Single swaps in a nanobody against an AMP-binding enzyme C-terminal domain-containing protein

The target was an AMP-binding enzyme C-terminal domain-containing protein from Eubacteriales.

Target sequence: MSIDSTEIHSEVRELEEIISLIQGVSDVVVISVHQSSGDSLLRAFVETEENNGLNAQSIINYCLRKSTRKCAPVSVTFGKIPRTPSGKVARQVLLEQFAVS

Starting nanobody, numbered sequentially along the chain: QVQLVESGGGLVQAGGTLKLSCAASGSIDYINAMAWYRQAPGKQRELVASIREDDTTDYADSVKGRFTISKDNAENTLYLRMNSLKPEDTAVYYCKAFITIRGDKRSYWGQGTQVTVSS

Backbone model:
Amino acid sequence: MSIDSTEIHSEVRELEEIISLIQGVSDVVVISVHQSSGDSLLRAFVETEENNGLNAQSIINYCLRKSTRKCAPVSVTFGKIPRTPSGKVARQVLLEQFAVS
Amino acid sequence: QVQLVESGGGLVQAGGTLKLSCAASGSIDYINAMAWYRQAPGKQRELVASIREDDTTDYADSVKGRFTISKDNAENTLYLRMNSLKPEDTAVYYCKAFITIRGDKRSYWGQGTQVTVSS
């Protein structure tokens, strides 16, 4: 059982704010993924401007420096984030796009 | 529809002061984070200053002590007070906001305002 789902939502929100402010980031989505161990892990999906020099480790390190609880996503995946015209994340499209390696 | 409109740019002599504004309009639940970026000709856009929902601020090293970011939550407006301006501050300044609408979050950019600092 997750210890506190409110804490996970707070962490997702904070990481999205932090990542959204990184130079070269044009969009971001952070999702919580439940593990078989019962823990929850955070994964970031990041859309970047062309030729920005960002990599996953630099974003993770930045999150560790700037977050209140010293938390960070366990992975950062780069690509275009699918959104509806209203701005909602097309979650199923996102997961399908980034499930293929 | 969310729109961000920057204002307050212009021509100023070195050592001068400008105050930039960025007004956000539309159906907004709240603004999660806002930032000022700038882009000089031939250079990449760079983060100048940011402010988070809880008023946590951050600044580029090149502007620390000279620029101040602030916001007015009641007016959904972001400000950048720029003191001791230098010719190297010349750039188009852009507002960026990360905004919540009906539970979803999305980034928005303004169109930019020109700041020119003459020596």

No binding measurements entered this work; all structures and effects were predicted.

The first round tested Y30W in CDR1, where the tyrosine only grazed target R13. Predicted affinity held steady, and the starting design remained the template. The tryptophan also just reached R13, although binder D104 gained a hydrogen bond to the backbone of target V89. A larger ring probably had little to offer at so peripheral a site.

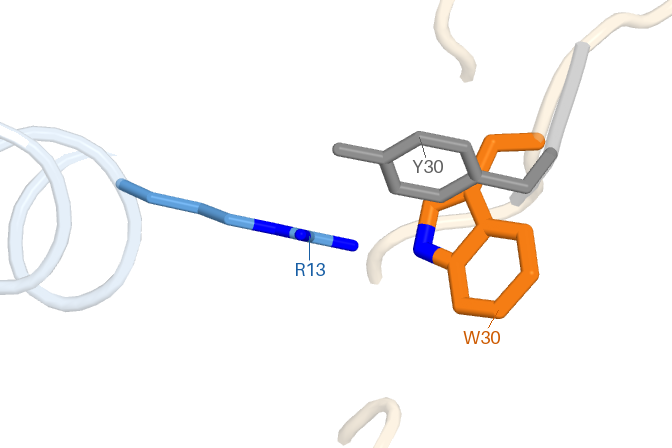
Y30W near target R13, with the old side chain in gray, the new one in orange and target residues in blue. The close-ups each come from a single predicted structure, whose polar contacts are dashed; some don't hold up in repeat predictions, and the text doesn't count them.

K105I replaced a CDR3 lysine that formed a salt bridge with target E16 and a backbone hydrogen bond with target R83. The variant was predicted to be a far looser binder than the template and was dropped. No reliable pose emerged. Isoleucine cannot pair with a glutamate, so loss of the salt bridge was a likely cause.

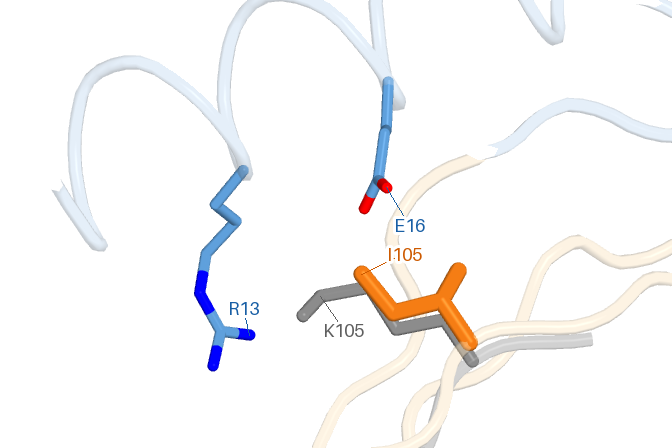
K105I with target R13 and E16.

The neighboring CDR3 residue, which lay against target K88, was changed by D104A. This swap was expected to improve binding, and the variant became the template. The alanine packed against both G87 and K88 of the target. The aspartate had made no salt bridge with K88, and a small neutral side chain may have settled against this loop without the cost of stripping water from a charge.

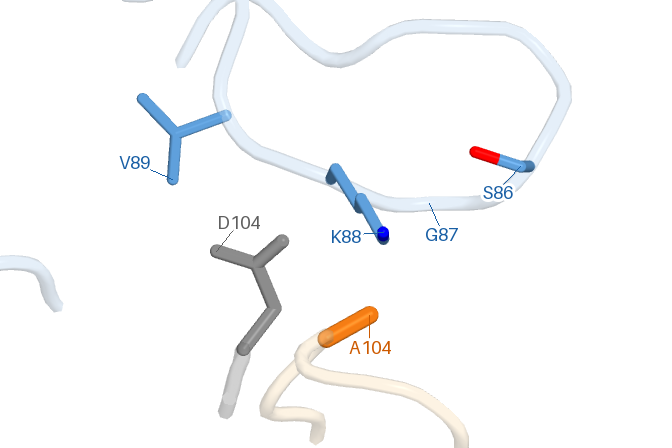
D104A beside target S86, G87, K88 and V89.

S107G removed a CDR3 side chain that made only slight contact with target S26. With glycine in place, predicted affinity fell sharply, and the template was kept. The complex could not be modelled with confidence. So faint a contact did not explain the loss, though glycine may have made the loop too flexible.

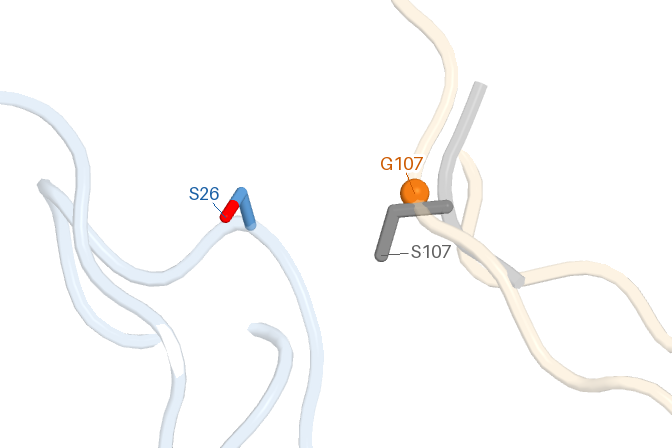
S107G near target S26.

The next round evaluated E53Q in CDR2, where the glutamate lay at the fringe of target R13 and E17. The variant was computed to bind about as tightly as the template and was not adopted. Glutamine stayed just as marginal. With opposite target charges nearby, any attraction and repulsion removed by the swap may have been weak or offsetting.

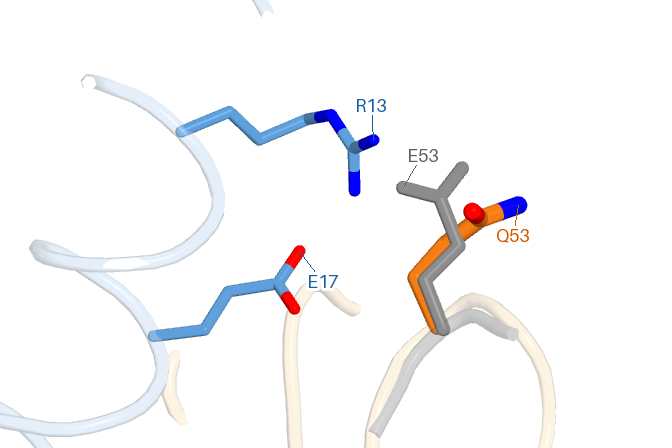
E53Q with target R13 and E17.

D58E lengthened a CDR2 side chain that rested on target K66 and formed a salt bridge with it. The swap was expected to weaken binding and was set aside. Glutamate retained both interactions, so the contacts offered no explanation. The shorter aspartate may simply have held its charge in place with less freedom to lose.

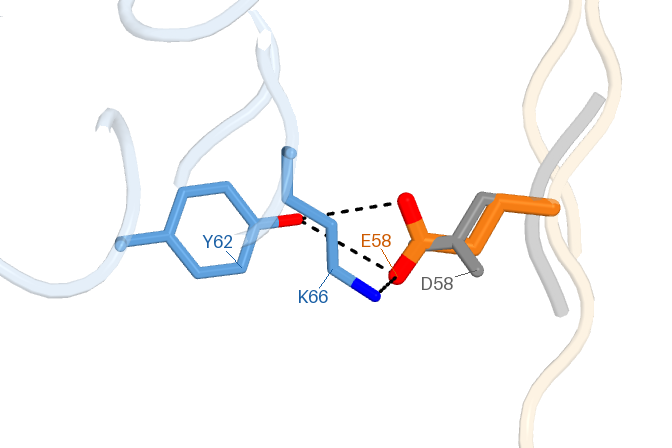
D58E with target Y62 and K66.

F98Y added a hydroxyl to a CDR3 ring that sat against target E16, E17, S20 and V28. Modelled affinity dropped steeply, and the template stood. No dependable pose was found. The site probably had no room for a longer side chain or no partner for a buried polar group.

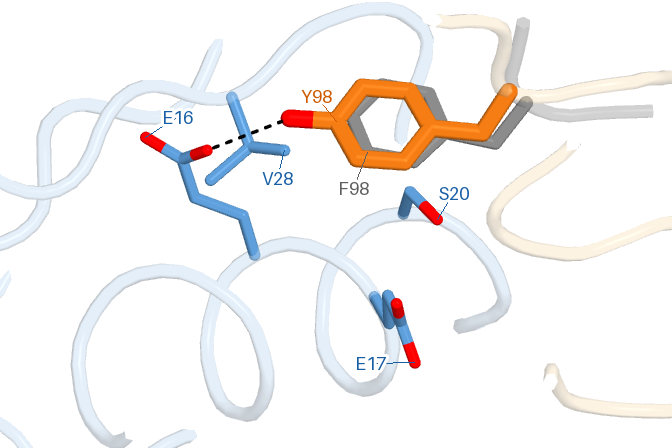
F98Y among target E16, E17, S20 and V28.

R52E reversed the charge of a CDR2 arginine that paired with target E14 and leaned on target I18. The result was a much looser predicted binder, which was discarded. Its placement on the target was uncertain. The swap presumably replaced a salt bridge with repulsion from a helix bearing both E14 and E17.

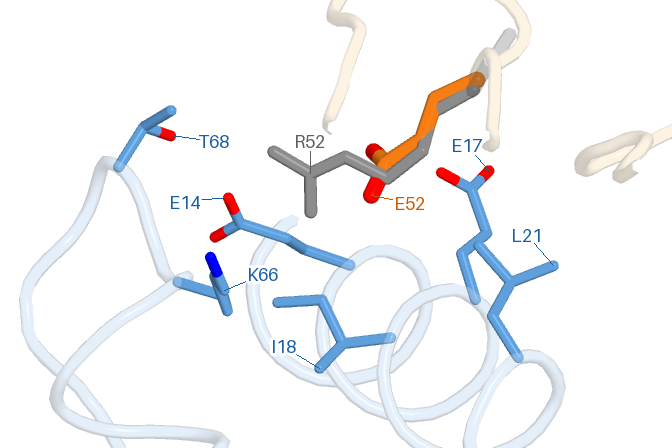
R52E laid onto the template's pose, with target E14, E17, I18, L21, K66 and T68.

D58Y returned to the binder aspartate that formed a salt bridge with target K66. It was expected to weaken binding greatly and was not kept. The variant yielded no trustworthy pose. Taken with the smaller penalty for glutamate, this suggested that the position needed a negative charge and preferred a short side chain.

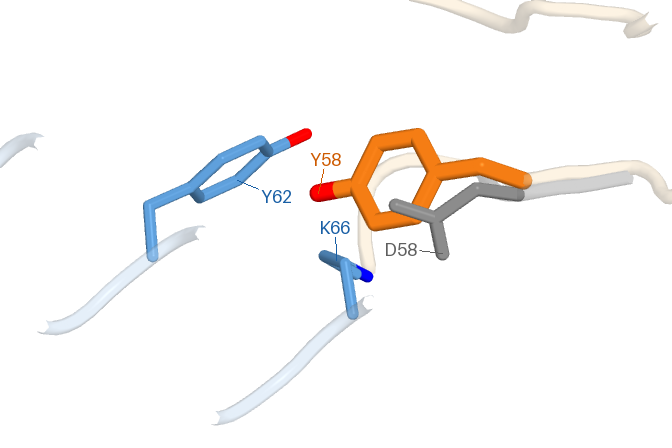
D58Y with target Y62 and K66.

In CDR1, N32Y replaced an asparagine lying against target E17. Predicted affinity fell, leaving the template unchanged. The tyrosine still met E17, and binder F98 gained contact with target L21. However, binder A33 lost its packing on L21, binder Y37 lost its packing on target Q23, and binder R45 lost its salt bridge with target E49. The bulky ring appeared to shift the nanobody at the expense of its framework contacts.

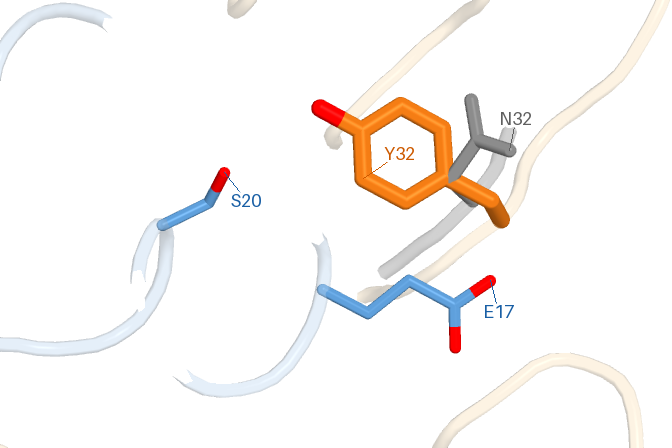
N32Y with target E17 and S20.

F98L was then evaluated at the CDR3 site where phenylalanine touched target E16, E17, S20 and V28. The variant was predicted to bind more tightly and became the template, carrying D104A with it. Leucine kept only E17 and S20. Binder A33 gained contact with E17, while binder N32 lost it and binder S50 eased away from target L21. Together with the tyrosine result, this pointed to a cramped site where a smaller nonpolar residue fitted better despite touching less.

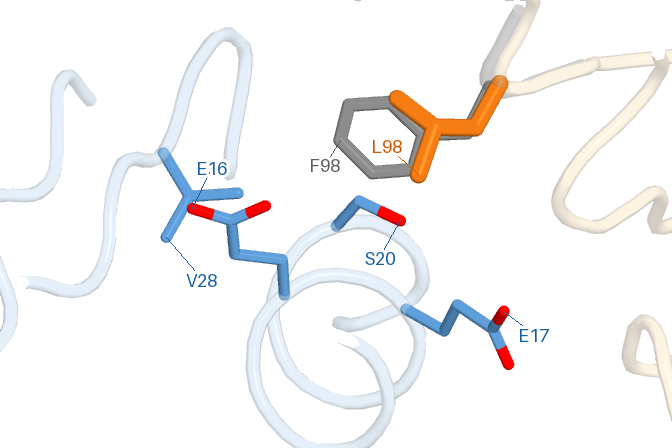
F98L among target E16, E17, S20 and V28.

S107L enlarged the CDR3 serine, which in this template brushed target S20 and S26. The swap was expected to improve binding and was carried forward alongside D104A/F98L. Leucine packed against target S20, V25 and S26. It probably filled space that serine had left open, consistent with the poor predicted result for glycine, which has no side chain at all.

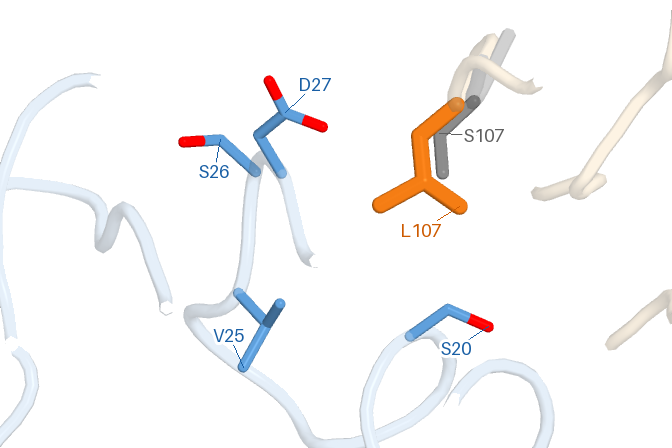
S107L with target S20, V25, S26 and D27.

S50K altered a CDR2 serine in light contact with target L21. With the lysine, computed affinity fell heavily, and the swap was rejected. No convincing pose was obtained. A long, charged side chain was probably hard to accommodate beside the hydrophobic I18 and L21 of the target, even though the serine itself touched little.

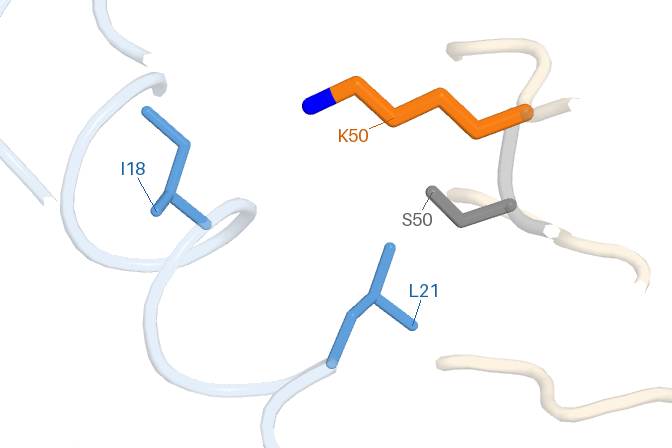
S50K beside target I18 and L21.

Another CDR2 round evaluated T56L, where the threonine just reached target T68. The variant was predicted to be about as tight a binder as the template, which was retained. Leucine came no closer to a real contact with T68, suggesting that the position lay too far out for added hydrophobicity to matter.

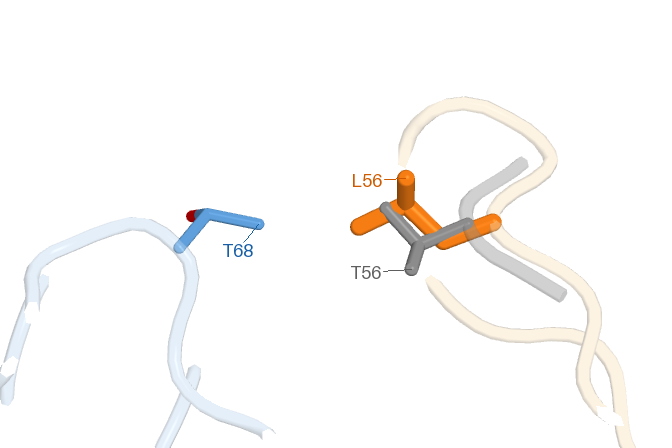
T56L near target T68.

R52G removed the CDR2 arginine side chain, which by now packed against target E14, E17 and I18, formed a salt bridge with E14 and donated a hydrogen bond to the backbone of target K66. The swap was expected to weaken binding severely and was not adopted. No credible pose remained. Because glycine brought no opposing charge, the two swaps at this position together implied that the arginine's own interactions were needed.

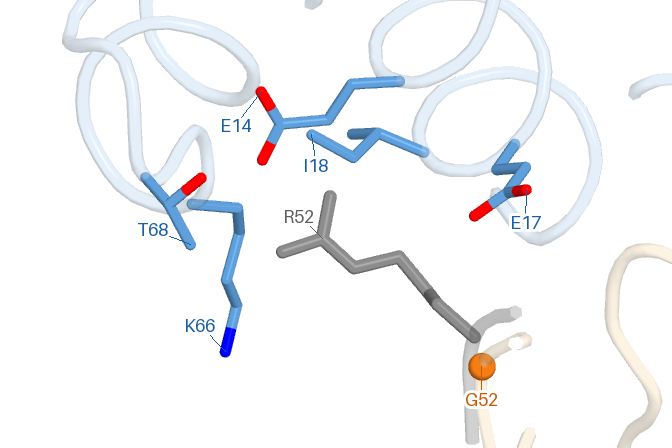
R52G with target E14, E17, I18, K66 and T68.

R106L replaced a CDR3 arginine that lay against target R83, bringing like charges together. Predicted affinity was essentially unchanged, and the template stayed as it was. Leucine kept the packing on R83 without the charge. The repulsion had probably been mild, perhaps because the arginines were exposed to water.

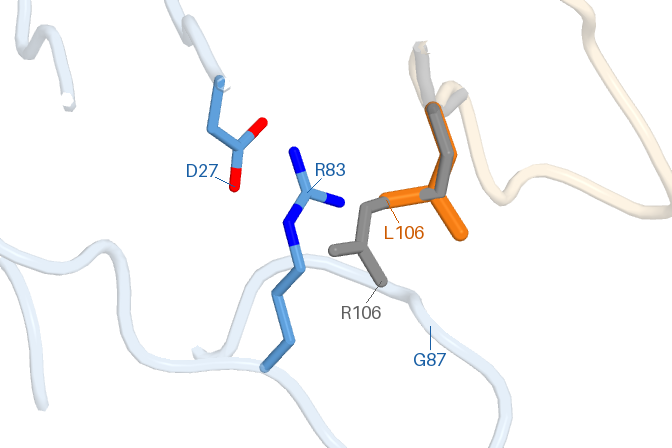
R106L with target D27, R83 and G87.

The best design overall was D104A/F98L/S107L, with all its swaps in CDR3. It had a confidently modelled interface and was predicted to bind far better than the starting nanobody.

Final sequence: QVQLVESGGGLVQAGGTLKLSCAASGSIDYINAMAWYRQAPGKQRELVASIREDDTTDYADSVKGRFTISKDNAENTLYLRMNSLKPEDTAVYYCKALITIRGAKRLYWGQGTQVTVSS

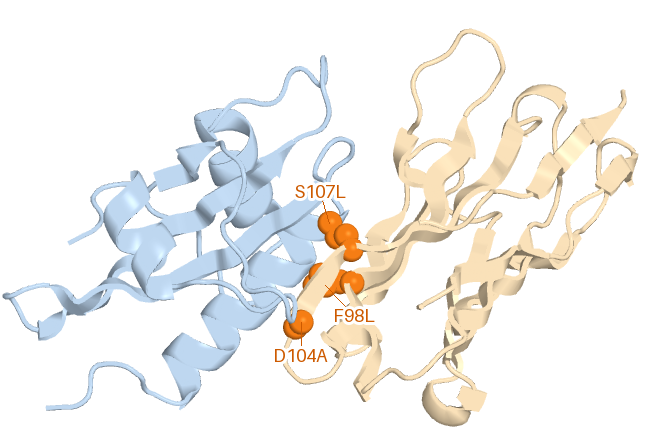
The whole final complex, with the target in pale blue, the binder in pale orange and the side chains that differ from the start as orange spheres.

The predictions favored a binder that gripped the target helix spanning E14 to L21 with matched charges and closely fitted nonpolar groups. The charged anchors were binder R52 against target E14, binder K105 against target E16 and binder D58 against target K66, with aspartate preferred over glutamate. In the final model, binder A33 and A35 covered target L21, binder Y37 and K96 hydrogen bonded to the target backbone, and binder R45 engaged target Q23 and E49, although none of these positions was varied.

In CDR3, the predictions favored sizing each nonpolar side chain to its site: leucine rather than an aromatic ring at 98, alanine at 104 against target G87 and K88, and leucine at 107 against target S20, V25 and S26. Binder positions 30, 53, 56 and 106 tolerated the swaps tried but gained nothing. The predictions argued against removing or reversing an anchoring charge, placing tyrosine at 32 or 98, putting lysine at 50 beside target L21, or introducing glycine at 107.